Substitutions in a minibinder against a bacterial TetR-like C-terminal domain-containing protein

Target sequence: MAKTTIYRRYRSRTDLALAVLIEGVSDVNSQPYVQDTTTELVLLVNRTIHLMSTTLWGRVMKGLVSEVAADPELAQVYREQVVSKRVADIRLLVERGIARGELRPGLDPEMVTDLLLGPIYYRLFLSGSPLDEDFGKRLVATLLPAFAT

Starting binder: HHEEREEEIAKLRFRIEMAEEGLEQARRAIKLIEKVKEEVKDELEDDDDLDDEEKEEKEEFIEEIKEMIELVEDVMRELEERIEELEEEIEELQ

Predicted structure:
């Protein structure tokens, strides 16, 4: 359960930037439980939008994205320390929604994660379109029919 | 329009919560970054085997670390100002 060696041997700006991103992920699990899947998904998406748009995480990620894309070792650390934790959060929400009869059984948490977060990354890095709470609501409303029972 | 005002206050409080989480993230980042800076400074001072190129690389890294500290401090100030603005907006609605 130890962190990777990269955390303990910071040799470059890139290593340090990645450690900052990973530190930010450790706070994601504070989302409150609610008994309505639509509300949980909107909250998750809107918290992610604020994280990426208004905090240190988004600024660090914008400076790091090309290096992660080009370096397989950095990409693997990012997947293991950031992506996997986001998938675990989504898996928990999916399992709750299935238990409540709101989501169909057999949903793939990785696909759900890609569909919920991908459009946020697209707007942040490529299109420049607004990332706000209205977009988060519209995204969930658009995707929910694909997930629902 | 009591319900509209309460809904607007709830949105503002959510944004405050997000900004406060951002401040906590930044505080942890500063502690990590400062620790790394001190370790690099110690390596620069204590390792007699470093050649000129290695010393220059560590000095450049220390400067990059200082720039990252400034970025984090700027983000913290922006978030603190945002919280104050949001609190004032809530106060005006009450």
């Amino acid at each position: 359960m130890a962190k990777t060696t990269i955390y303990r041997r910071y040799r470059s700006r890139t290593d340090l930037a990645l450690a900052v991103l990973i530190e930010g992920v450790s706070d994601v699990n504070s989302q409150p439980y609610v008994q309505d899947t639509t509300t949980e998904l909107v909250l998750l998406v809107n918290r992610t939008i604020h994280l990426m748009s208004t905090t240190l995480w988004g600024r660090v990620m914008k400076g790091l994205v090309s290096e992660v894309a080009a370096d397989p070792e950095l990409a693997q650390v990012y997947r293991e320390q950031v992506v996997s934790k986001r998938v675990a959060d989504i898996r928990l929400l999916v399992e709750r929604g299935i238990a409540r009869g709101e989501l169909r059984p057999g949903l793939d948490p990785e696909m759900v994660t890609d569909l919920l977060l991908g459009p946020i990354y697209y707007r942040l890095f490529l299109s420049g379109s607004p990332l706000d709470e209205d977009f988060g609501k519209r995204l969930v409303a658009t995707l929910l029919p694909a997930f629902a029972t | 329009h009591h319900e509209e005002r309460e809904e607007e206050i709830a949105k503002l409080r959510f944004r405050i919560e997000m900004a406060e989480e951002g401040l906590e993230q930044a505080r942890r980042a500063i502690k990590l970054i400062e620790k790394v800076k001190e370790e690099v400074k110690d390596e620069l001072e204590d390792d007699d085997d470093l050649d000129d190129e290695e010393k220059e690389e560590k000095e450049e890294f220390i400067e990059e670390i200082k720039e990252m500290i400034e970025l984090v401090e700027d983000v913290m100030r922006e978030l603190e100002e945002r919280i104050e603005e949001l609190e004032e907006e809530i106060e005006e609605l009450q």

All structures and binding effects here are computed rather than measured, and they may be mistaken.

1. Judged against the starting design, our first incumbent, p.Gln25Asn/p.Val36Ala confers essentially no change in predicted binding. Both positions lie in the binder's first helix. Gln25 only grazes the target, whereas the shorter Asn hydrogen-bonds to target Asp27. Ala36 still meets target Tyr10 and Leu16, as Val does. We keep the incumbent.

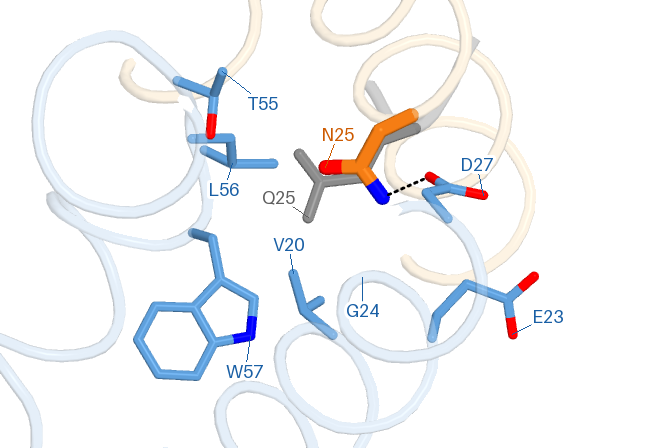
Position 25 in p.Gln25Asn near target Gly24 and Asp27, with the old side chain gray, the new one orange and target residues blue. Throughout, dashed lines are the polar contacts of just the one model drawn; a bond that most other predictions lack is treated as absent in the text.

2. If p.Ala26Glu/p.Leu32Gln is made, the binder is predicted to bind worse. Glu26 reaches target Thr55 and hydrogen-bonds to the Leu56 backbone. But where binder Leu32 rests against target Tyr10 and Ala19, Gln makes only glancing contact. Losing that hydrophobic cover plausibly outweighs the new bond.

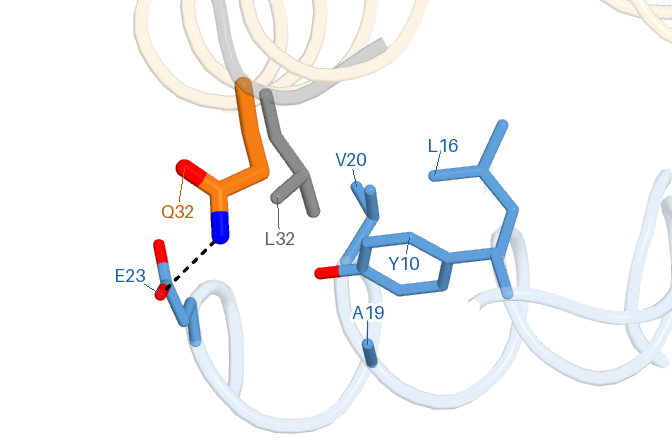
The p.Leu32Gln substitution beside target Tyr10, Ala19 and Glu23.

3. The p.Met18Asn/p.Gln25Ile/p.Asp74Glu mutant is expected to bind less avidly than the incumbent. Met18 lies against target Arg47 and His50, and Asn keeps only His50. Ile25 settles against target Gly24, while Glu74, in the second helix, gains a salt bridge to target Arg59. We cannot single out the costly substitution.

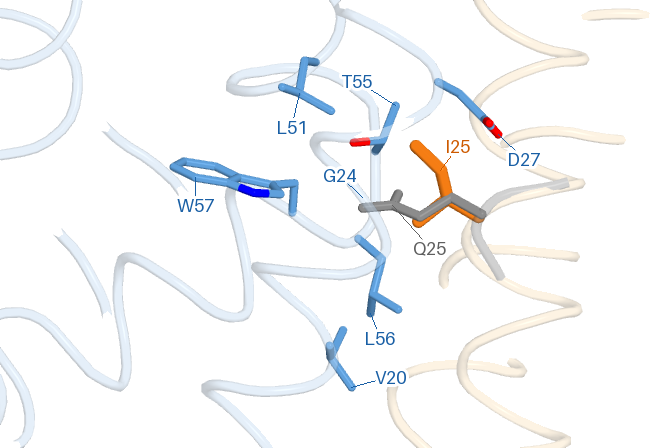
The p.Gln25Ile substitution near target Gly24, Asp27 and Trp57.

4. Against the incumbent, p.Glu17Lys/p.Met18Leu/p.Gly22His confers greatly diminished predicted binding. No reliable complex emerges, so we have only the old contacts. Binder Glu17 has no steady partner, Met18 meets target Arg47 and His50, and Gly22 skims target Thr55. A bulky His may not fit where Gly sits.

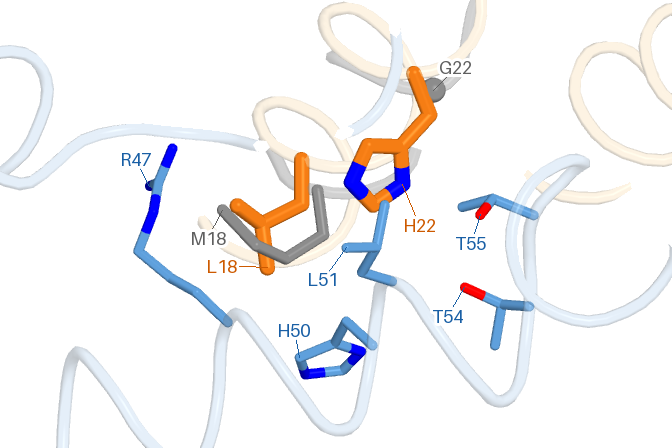
The p.Met18Leu/p.Gly22His substitutions near target Arg47, His50 and Thr55.

5. With p.Met18Asn/p.Ile33Phe, the binder is predicted to bind far better. Asn18 again keeps only target His50. Phe33, like Ile, covers Leu16 and Val20 on a target helix, and now binder Phe61 and Ile65 also reach Leu16. The larger ring may consolidate a hydrophobic cluster, although neither substitution is tested alone. This mutant becomes the incumbent.

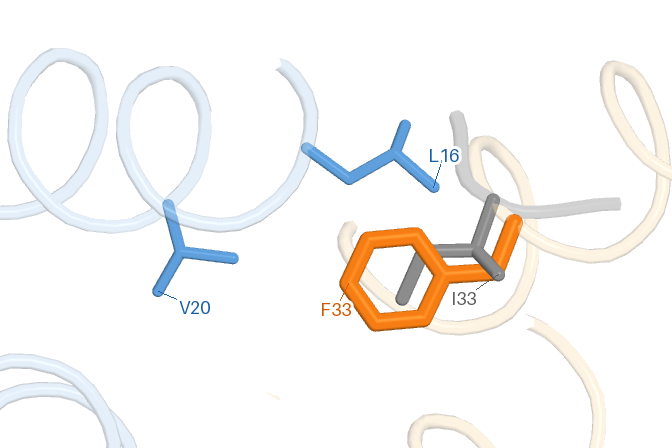
The p.Ile33Phe substitution against target Leu16 and Val20.

6. The p.Glu17Ala/p.Val75Leu/p.Glu78Asp mutant should, by prediction, bind less avidly than the incumbent. Ala17 gives up the salt bridge that Glu17 now makes with target Arg47, while Asp78 preserves the one to target Arg59. Leu75 loses target Thr55, and binder Leu71 loses target Leu56 and Arg59. Perhaps the longer side chain at 75 pushes this stretch of helix away.

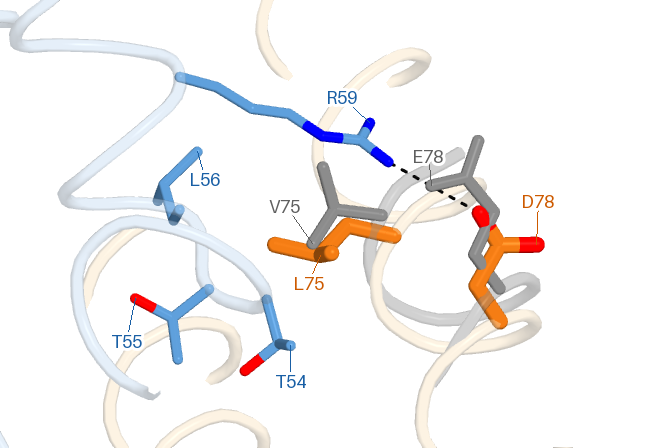
The p.Val75Leu/p.Glu78Asp substitutions near target Thr55, Leu56 and Arg59.

7. Relative to the incumbent, p.Gln25Ser/p.Glu39Gln/p.Leu71Asn confers much weaker predicted binding. Beforehand, binder Gln25 brushes the surface around target Trp57, Glu39 hydrogen-bonds to the backbone of target Ile6 and Tyr7, and Leu71 leans on target Leu56 and Arg59. The mutant has no trustworthy placement, leaving the cause open.

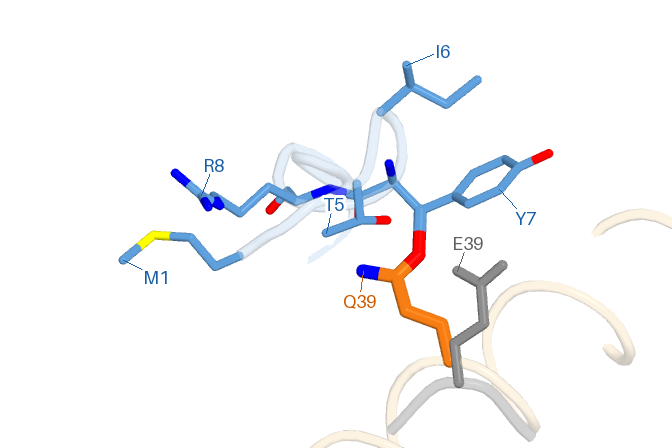
The p.Glu39Gln substitution beside target Thr5, Ile6 and Tyr7.

8. If we make p.Leu32Val/p.Leu71Trp/p.Val75Gly, the binder is expected to bind far worse. Again the modelled complex is too uncertain to read. Val may fall short of target Ile6, Tyr10 and Leu16, which Leu32 touches. Opposite target Leu56 and Arg59, Trp71 adds considerable bulk, and Gly75 removes a side chain and could loosen the helix.

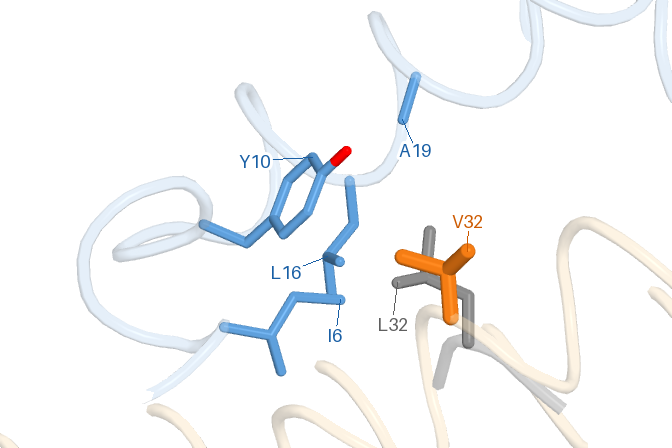
The p.Leu32Val substitution, laid onto the earlier design's pose, near target Ile6, Tyr10 and Leu16.

9. The p.Glu17Ala/p.Asp52Glu mutant is predicted to bind about as well as the incumbent, which stays. Binder position 52 has no steady target contact either way. Ala17 forfeits the salt bridge to target Arg47, so that bridge appears dispensable. This points toward positions 75 and 78 as the trouble in mutant 6.

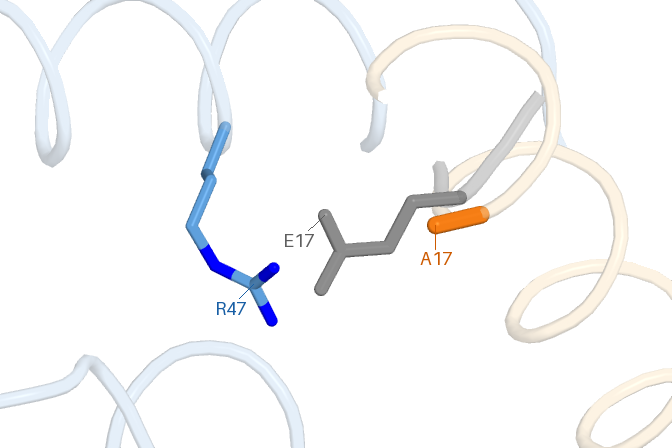
The p.Glu17Ala substitution opposite target Arg47.

10. Compared with the incumbent, p.Arg15Lys/p.Glu64Gln confers diminished predicted binding. Binder Arg15 lies along target Glu133 and forms a salt bridge with it. Lys keeps the charge but loses the contact, perhaps for want of arginine's reach and broad guanidinium group. Gln64 also retreats from target Arg13, so the blame may be shared.

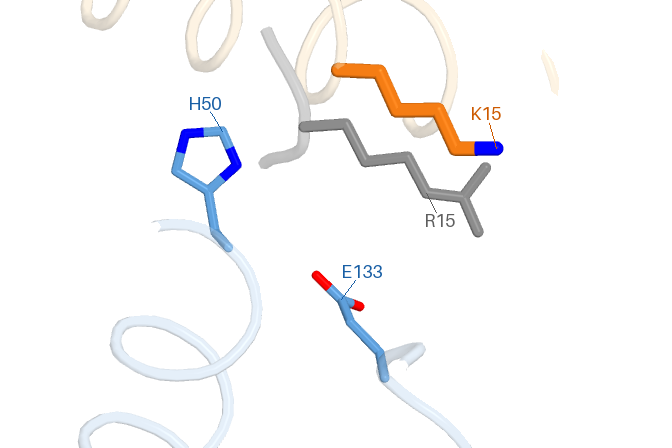
The p.Arg15Lys substitution near target His50 and Glu133.

11. If p.Asn18Ser/p.Gly22Thr/p.Glu39Thr is made, predicted binding is far worse. Ser18 retains target His50, and Thr22 presses against target Thr55. Thr39 loses Glu's hydrogen bonds to the target backbone and shifts toward Tyr7 and Arg8, where other binder residues also gain contacts. These changes do not readily explain so large a drop.

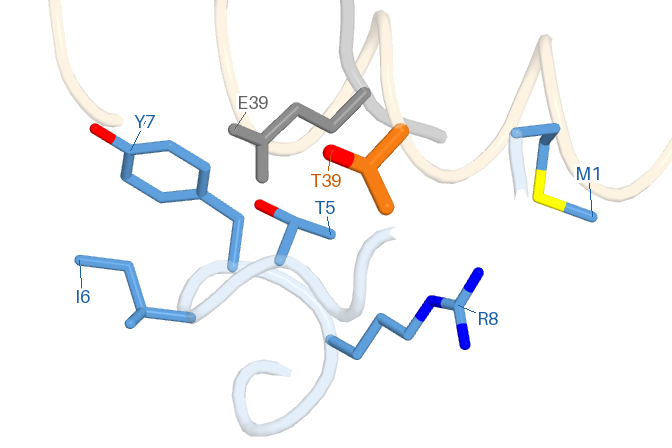
The p.Glu39Thr substitution beside target Ile6, Tyr7 and Arg8.

12. The p.Leu71Asp/p.Val72Ala/p.Val75Ser mutant is expected to bind more avidly than the incumbent. The original hydrophobic side chains all touch target Leu56. Now Ala72 keeps that contact, Ser75 hydrogen-bonds to the Leu56 backbone, and Asp71 makes a backbone hydrogen bond with target Arg59. Binder Gln25 also bonds to the target Trp57 backbone. Together, the smaller side chains may let the helices seat more closely. We carry all three forward.

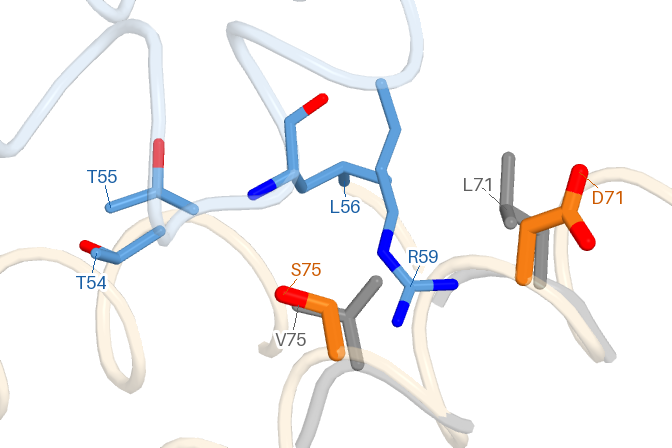
The p.Leu71Asp/p.Val75Ser substitutions near target Thr55, Leu56 and Arg59.

13. Judged against this new incumbent, p.Asn18Asp/p.Phe33Met/p.Arg82His confers sharply diminished predicted binding. Asp18 trades Asn's contact and backbone hydrogen bond with target His50 for a salt bridge to Arg47. Met33 still reaches target Leu16 and Val20, but without a rigid ring, and His82 hardly meets the target. Binder Gln25 loses its bond to target Trp57, suggesting a wider shift.

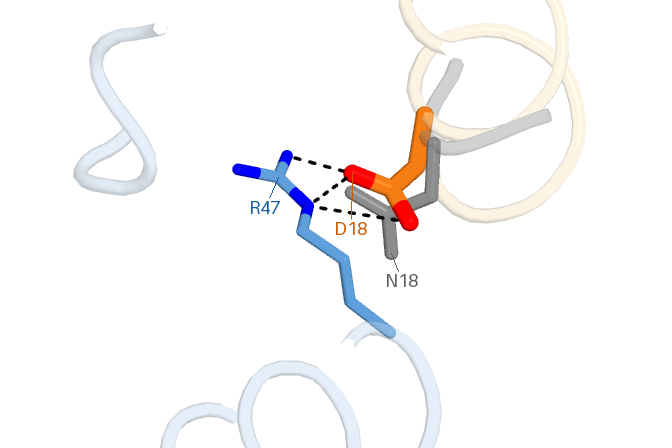
The p.Asn18Asp substitution beside target Arg47, with the old binder laid onto the new pose.

14. With p.Glu39His/p.Met68Gln/p.Asp74Trp, the binder is predicted to bind much worse, and no dependable arrangement is found. In the incumbent, Glu39 no longer has a steady partner and Asp74 only skirts target Arg59. Met68, however, lies against target Arg13 and Leu16, so a polar Gln at that hydrophobic patch is a reasonable suspect.

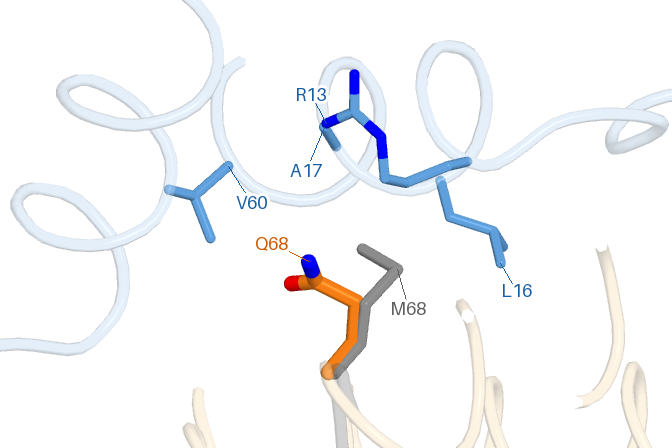
The p.Met68Gln substitution, laid onto the earlier design's pose, near target Arg13, Leu16 and Ala17.

15. The p.Phe33Val/p.Lys58Trp/p.Glu64Gln mutant is expected to bind far less avidly than the incumbent. Its position on the target is unresolved. Binder Lys58 and Glu64 have little or no target contact to lose, whereas Phe33 covers target Leu16 and Val20. The small Val may leave a gap there.

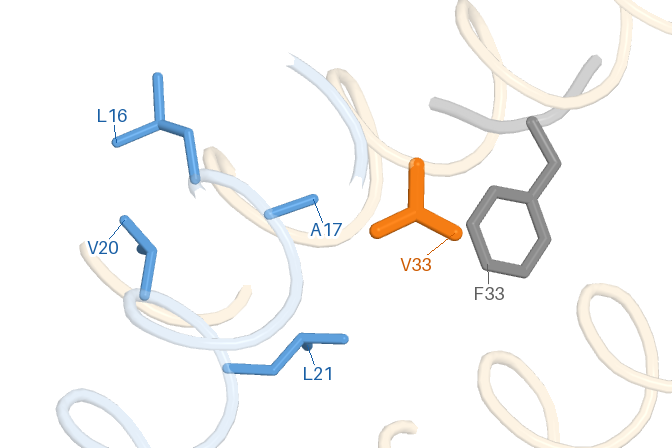
The p.Phe33Val substitution opposite target Leu16 and Val20.

16. Against the incumbent, p.Arg15Glu/p.Phe61Leu confers weaker predicted binding. Glu15 replaces the salt bridge to target Glu133 with neighbouring negative charges. Binder Phe61 spans the target loop from Tyr10 to Ser12 and reaches Leu16, but Leu holds only Ser12. Either loss could account for the decline.

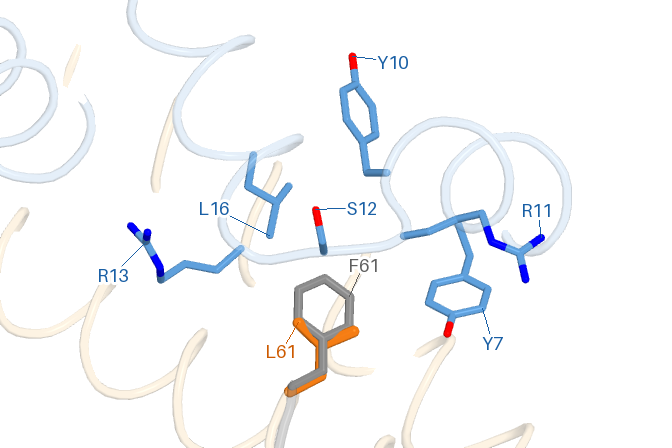
The p.Phe61Leu substitution near target Tyr10, Arg11, Ser12 and Leu16.

The best design overall is therefore mutant 12, carrying p.Met18Asn/p.Ile33Phe/p.Leu71Asp/p.Val72Ala/p.Val75Ser. It is predicted to bind far better than the starting design, and its interface is modelled with confidence.

Final binder: HHEEREEEIAKLRFRIENAEEGLEQARRAIKLFEKVKEEVKDELEDDDDLDDEEKEEKEEFIEEIKEMIEDAEDSMRELEERIEELEEEIEELQ

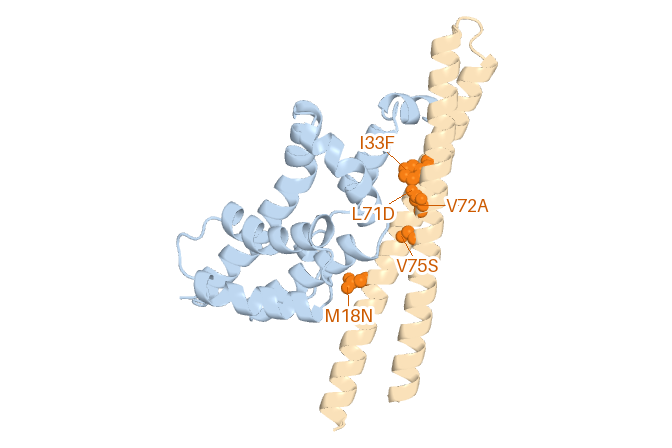
The final complex, with the target pale blue, the binder pale orange and side chains that differ from the start as orange spheres.

So what does this target want? Over its Tyr10, Leu16 and Val20, the predictions favor generous hydrophobic cover: Phe at binder positions 33 and 61, Leu at 32 and Met at 68, supported by Val36 and Ile65. Opposite target Leu56 and Arg59, they favor the compact combination of Asp71, Ala72 and Ser75, with binder Gln25 bonding to the target's Trp57 backbone and an acidic residue at 78 pairing with Arg59. Further along, they favor binder Arg15 against target Glu133, Phe14 against Leu43 and Arg47, and Asn18 at His50, at least in company with Phe33.

The predictions argue against smaller or polar replacements at binder positions 32, 33, 61 and 68, added bulk at 22, 71 or 75, and Lys or Glu at 15. Each of these lessons comes from combined substitutions, so each remains an inference. Nor is an extra salt bridge enough, since several mutants gain one and still lose predicted affinity.